Mutating a minibinder against a cyanobacterial COQ10 START domain protein

The surface this binder covers is mostly nonpolar: a loop running into a helix, plus side chains on and around the neighboring strands. It belongs to a Coenzyme Q-binding protein COQ10 START domain-containing protein from Cyanobacteriota, and the binder is a helical miniprotein of 87 residues. All structures and binding changes here are computed, and none comes from a lab measurement.

Target sequence: MSRLSRQVQPAEAYLGKLTPADWATLAKRDVLVKGGKGQYGIMAATPVSHAMAWDVLTDYDNFYQFLPTVVKSRVVEIDGDRTVVEQIDRRRILLTTMESTVLTENLELDGQQISFRLLKGNLEYMYGHWRIDTATLAPGTEPVRLLSQQVRAEADVGPFKSMFYNLFEAGLVDTIKALRGEMERRATSLNL

Starting binder: MKSKREQYIEVLEELREFLKKVISEGDIEKKPLLETVELFLKYFKKGKEVPPLALELMPIYMASAKTEETEEALDYFIKKYLEVKNQ

Structure prediction before any mutation:
């Protein structure tokens, strides 16, 4: 991916692909995970406002406060709706520590989508987008926000491709859960 | 004075012999770990660089292979590997 597209996909392209089982997963507050082997779609429902979800999703400088593996995150460039973020991820597994420094480009579109790609890091590539949509999970209930991510990633890991894919997928799930948790924490604090 | 590469080789050769032993005794599920150890040894002995992220994932892979019967031994090898890696 050599540059970010400014095209925002319509909501039906995302929502129309969901099966009844997918909607049931979202209604249970579980994280929906699709794909594998370096190509993933993830989604989670949250009752917060669109503005709250967007504010948390774009709060790049403060990711270290609520994302579990992020120890540093800093906006290093802003050009209109384009933001470059330097991030240090650190993960402790057993007695070993895995650390990576990454630089990502993020393009904020229509207050609804963030297209992103890796500029520098320990992966061969990573790119995709975040998206916020609105849906009703059951008749007669208030609409909720659907937070989703589509992402492709690869790394040079020798014989460990499957392990990399599993760890990457788990990280995506942990990240969307943490984002939802922070959105809901902020929403509760504003009302109380 | 042994280089970091030579220290990796020593740890991995000892692990290889342990794995050969337990596989010969019926623990055939350790074959993929043995194959990975032999691949790392081939790289180190030929002076080829193992990808840095692969070096990080190796002890996690070793830990994933533990059973009650091999837990103590694999913990020992993970510790020795990490002592080399963290120099």

At the start, binder helix 2 lies against the target's Pro159 and Phe160. Helix 3 stretches from the target's Val157 and Phe160 across Met163 to Ile93 and Leu94, and helix 4 reaches its Thr96. Each mutant is compared with the working design, meaning the best one so far.

1. Ala54 to Leu, in binder helix 3, leaves predicted affinity about the same. Leucine meets the same target residues as alanine, Val157 and Phe160, although the binder shifts and its Thr36 and Phe40 now reach the target's Met163. The extra bulk seems to be accommodated without adding anything, so Ala54 stays.

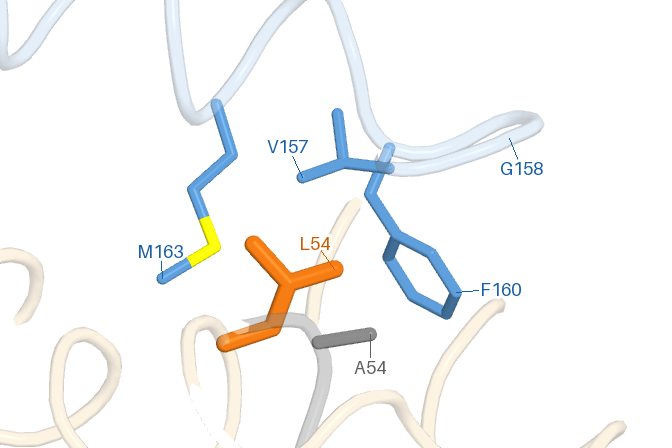
Ala54 to Leu beside target Val157, Phe160 and Met163, with the old side chain in gray, the new one in orange and target residues in blue. Dashes in these pictures mark polar contacts in a single prediction; the text follows the consensus of the predictions, so the two can differ.

2. Pro51 to Phe, in the binder loop before helix 3, is computed to be strongly unfavorable. Both side chains touch the target's Asp156, but binder Phe40 loses the target's Pro159. That small contact change hardly explains the drop. Proline restricts the backbone, so it may be holding this loop in shape, and it is kept.

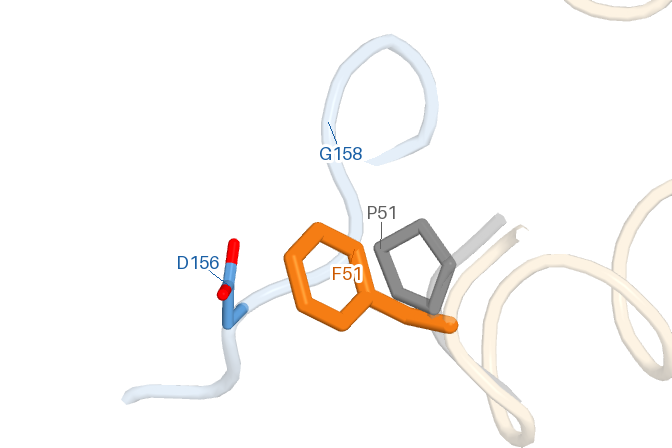
Pro51 to Phe near target Asp156 and Gly158.

3. Phe40 to Ser with Met58 to Arg is expected to give a much weaker binder. In helices 2 and 3, the original residues both lie against the target's Phe160, with Phe40 also covering its Pro159. The mutant has no reliable docked position. Putting polar and charged groups on a greasy patch is a likely cause, but the two effects cannot be separated. Both mutations are dropped.

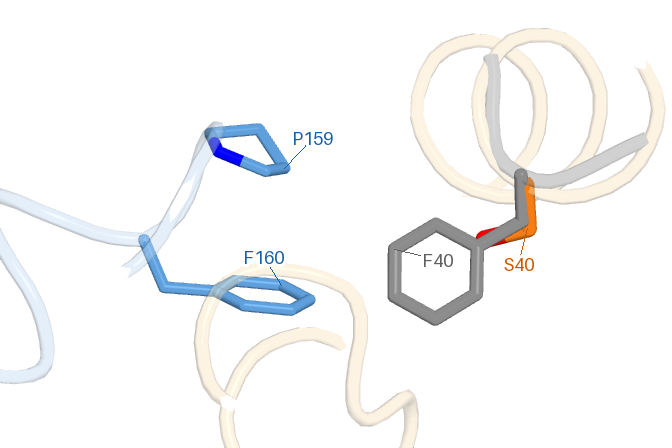
Phe40 to Ser, overlaid on the earlier design's pose, with target Pro159 and Phe160.

4. Leu53 to Pro, near the start of helix 3, increases predicted affinity by a large margin. Leucine rests on the target's Val157, whereas proline only grazes Asp156 and Val157. The binder also moves: its Thr36 and Phe40 gain the target's Met163, and its Leu39 gains Phe160. Proline often suits a helix's first turn and may help this arrangement settle. Mutant 1 makes the same contact changes without benefit, however, so they are not a full explanation. This becomes the working design.

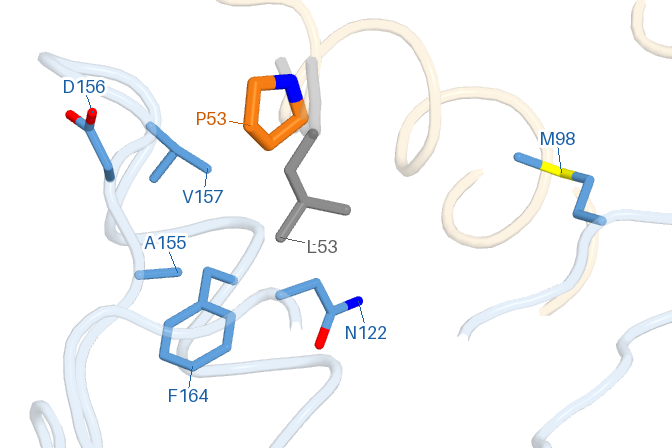
Leu53 to Pro among target Asn122, Asp156, Val157 and Phe164.

5. Lys79 to Tyr, in helix 4, is predicted to stabilize the complex. Lysine lies against the target's Leu94, while tyrosine only brushes it, so added contact does not account for the gain. An uncharged residue may simply be a better neighbor for that leucine. Tyr79 is carried forward.

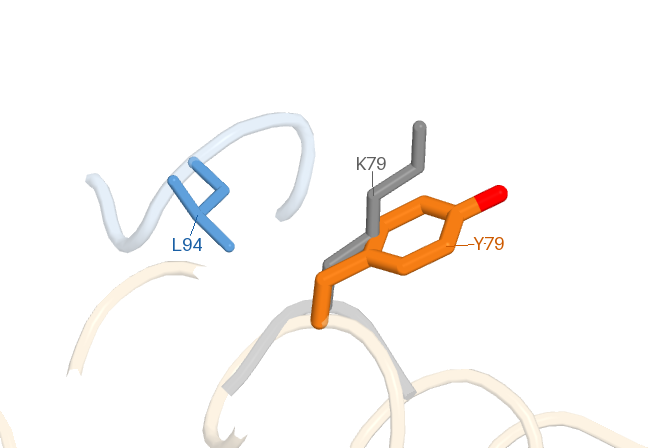
Lys79 to Tyr beside target Leu94.

6. Asp75 to Met, a turn earlier in helix 4, sharply decreases predicted affinity. Aspartate touches the target's Leu94, and with methionine the complex can no longer be modelled with confidence. Methionine would seem the natural partner for leucine, so the contact offers little explanation. Perhaps the aspartate supports the binder's own structure. It stays.

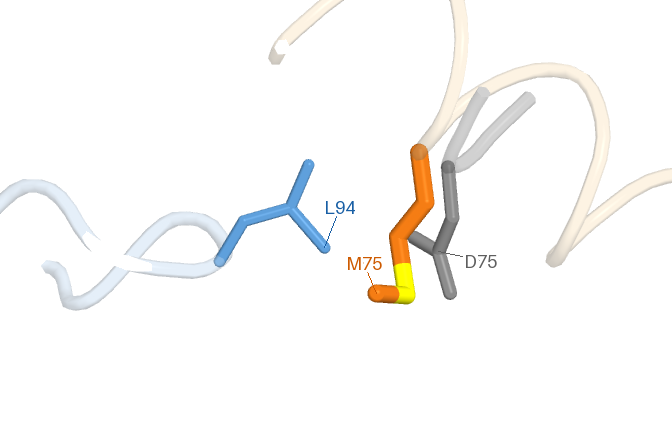
Asp75 to Met, overlaid on the earlier design's pose, with target Leu94.

7. Leu39 to Tyr, in helix 2, is predicted to destabilize the complex severely. Leucine covers the target's Pro159 and Phe160, but tyrosine sits over Gly158 and Pro159. The binder slips, with its Thr36 and Phe40 leaving the target's Met163 and its Tyr43 leaving Pro159. The ring is probably too large for the space leucine fills, and the mutation is discarded.

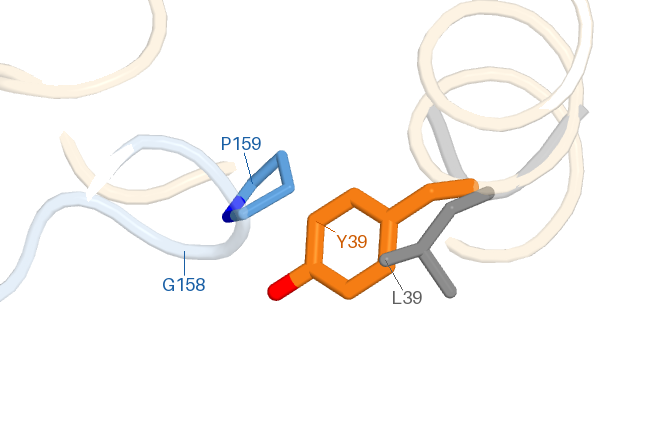
Leu39 to Tyr at target Gly158 and Pro159, with the old binder overlaid on the new pose.

8. Pro53 back to Leu, together with Ala63 to Asp, is computed to be favorable. At one end of helix 3, leucine restores firm contact with the target's Val157. Farther along, aspartate lightly touches the target's Ile93, where alanine has no consistent partner. Neither mutation can be credited alone, but the modelled advantage evidently no longer needs proline at 53. Both enter the working design.

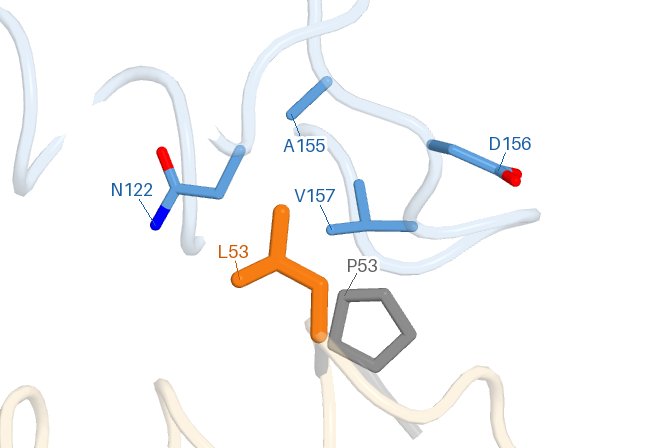
Pro53 to Leu near target Asn122, Asp156 and Val157.

9. Phe40 to Gln is expected to make a far weaker binder. By now this helix 2 ring spans the target's Phe160 and Met163, and the glutamine mutant finds no dependable pose. As a single mutation, it supports the suspicion from mutant 3 that a polar side chain cannot replace this broad hydrophobic surface. Phe40 remains.

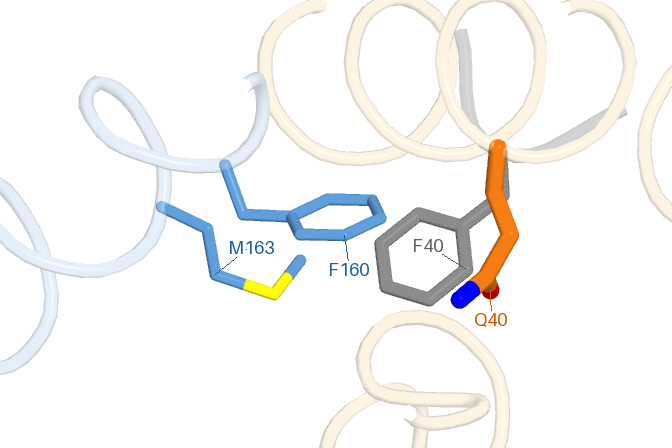
Phe40 to Gln beside target Phe160 and Met163.

10. Leu53 to Thr is computed to be roughly neutral. Threonine keeps the contact with the target's Val157, suggesting that a smaller, partly polar side chain is enough here. The working design retains leucine.

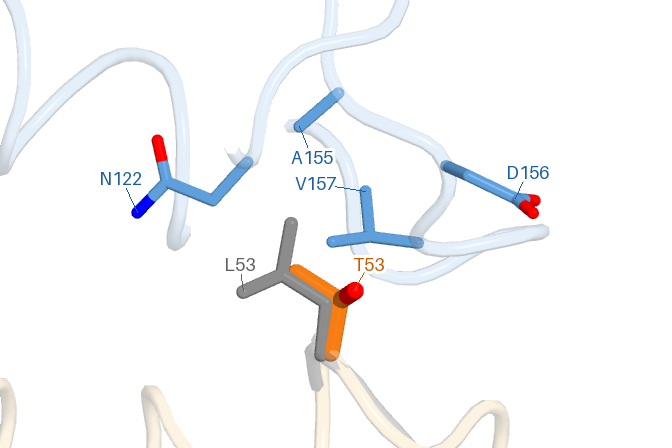
Leu53 to Thr near target Asn122, Asp156 and Val157.

11. With Pro51 to Gln, predicted affinity decreases steeply. The loop proline now nestles against the target's Val157 and Phe160, while glutamine touches Asp156 instead. The binder shifts, and its Thr36 and Phe40 lose the target's Met163. Since an aromatic and a polar replacement both fare badly, proline's compact shape and rigidity probably matter more than hydrophobicity alone. Pro51 stays.

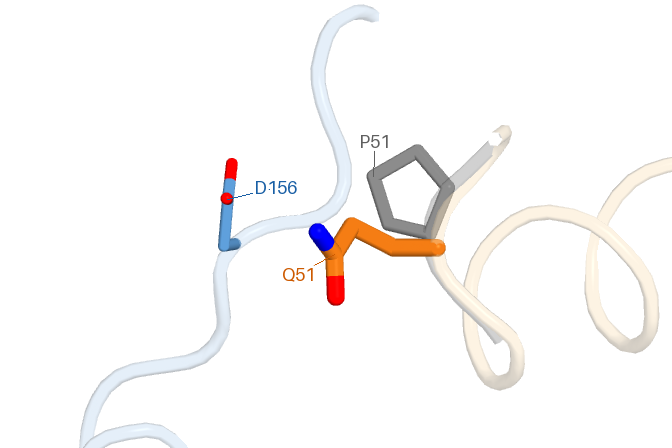
Pro51 to Gln at target Asp156, with the old binder overlaid on the new pose.

12. Leu39 to Tyr combined with Tyr61 to Val is computed to be highly unfavorable. Tyr39 again sits over the target's Gly158 and Pro159, and helix 2 loses Met163. In helix 3, Tyr61 lies along the target's Met163, Asn166 and Leu167 and hydrogen bonds to Asn166. Valine cannot form that bond and meets Phe160 and Met163 instead. Tyr39 alone causes a large predicted loss in mutant 7, so the cost of Val61 is unknown. Neither is kept.

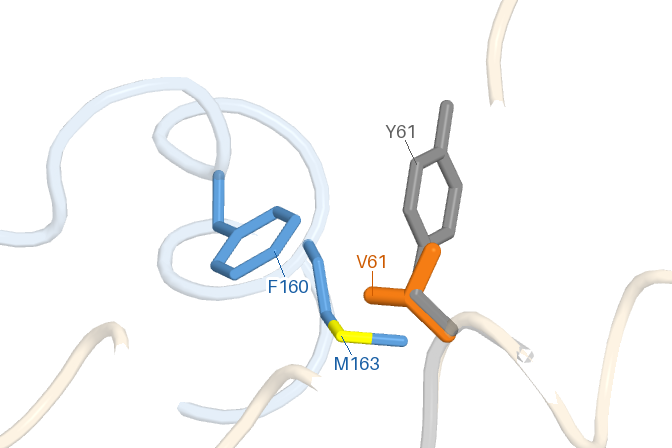
Tyr61 to Val near target Phe160 and Met163, with the old binder overlaid on the new pose.

13. Glu56 to Asp with Leu57 to Phe, both in helix 3, produces no appreciable change in predicted affinity. Either acidic residue just skims the target's Met98. Phenylalanine keeps leucine's contacts with the target's Met163, Phe164 and Leu167 and adds Val157, while binder Leu53 picks up the target's Asn122. There appears to be room for a ring, but the pair brings no net gain and is not adopted.

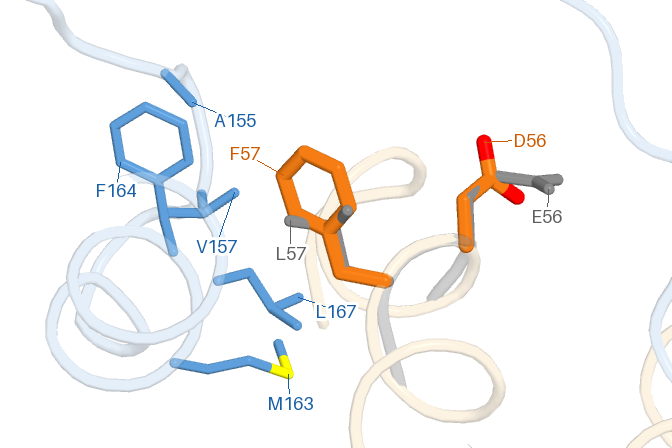
Leu57 to Phe and Glu56 to Asp, with target Val157, Met163, Phe164 and Leu167.

14. Tyr43 to Arg, in helix 2, is predicted to destabilize the complex greatly. Tyrosine lies on the target's Pro159 and Phe160, whereas arginine holds no lasting contact. The binder moves, its Leu39 leaving the target's Phe160 and its Thr36 and Phe40 leaving Met163. A flexible, charged chain is presumably a poor substitute for a flat ring against these two cyclic side chains. Tyr43 is retained.

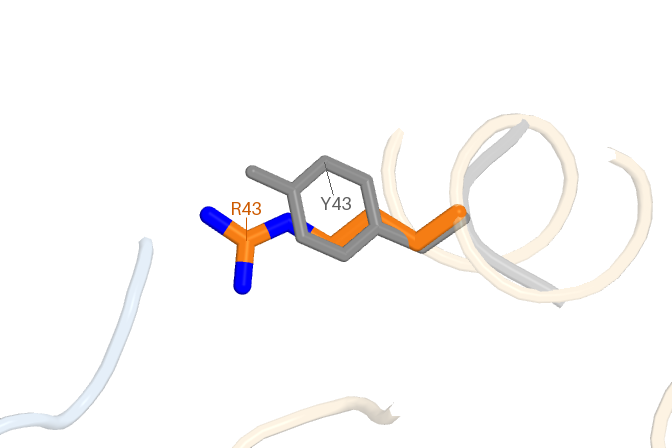
Tyr43 to Arg, with the old binder overlaid on the new pose and no target residue near enough to draw.

15. Leu39 to Trp is expected to yield a much weaker binder. Like tyrosine, tryptophan trades the target's Phe160 for Gly158 while keeping Pro159. Helix 2 again loses the target's Met163, and binder Tyr43 comes off Pro159. The repeated pattern points to a size limit, and Leu39 stays.

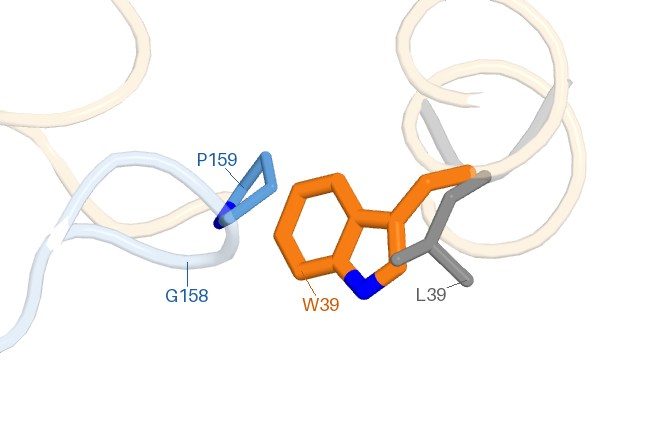
Leu39 to Trp at target Gly158 and Pro159, with the old binder overlaid on the new pose.

The best design overall is mutant 8, which has a confidently modelled interface and is expected to be a much stronger binder than the start. It differs only by Ala63 to Asp and Lys79 to Tyr, since position 53 returns to leucine. Neither new residue makes a firm target contact, so their effect may be indirect.

Final binder: MKSKREQYIEVLEELREFLKKVISEGDIEKKPLLETVELFLKYFKKGKEVPPLALELMPIYMDSAKTEETEEALDYFIYKYLEVKNQ

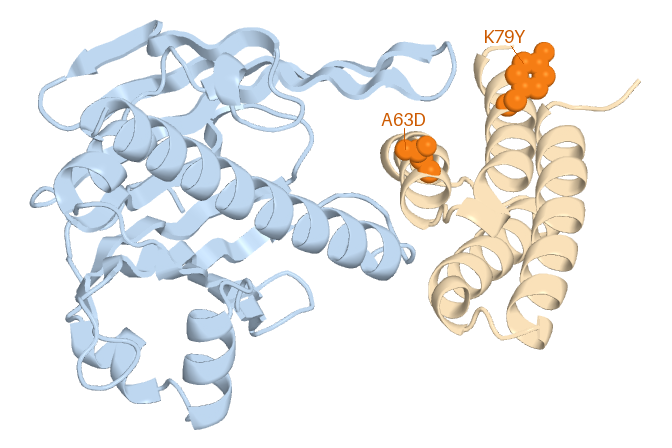
The final complex, with the target in pale blue, the binder in pale orange and side chains that differ from the start as orange spheres.

For this target, the predictions favor a close hydrophobic fit around its Pro159, Phe160 and Met163. On the binder, that means a medium-sized aliphatic residue at 39, aromatic rings at 40 and 43, and proline at 51. Binder Leu57 and Tyr61 cover the target's helix, with Tyr61 hydrogen bonding to Asn166, and Ile60 reaches across to the strands, though none of these is tested alone. Near the target's Leu94, the predictions prefer Asp to Met at binder position 75 and Tyr to Lys at 79. Positions 53, 54 and apparently 57 allow some variation. They disfavor large rings at 39, polar or charged replacements at 40 and 43, and exchanging Pro51, changes that often pull helix 2 off the target's Met163 or leave the pose uncertain.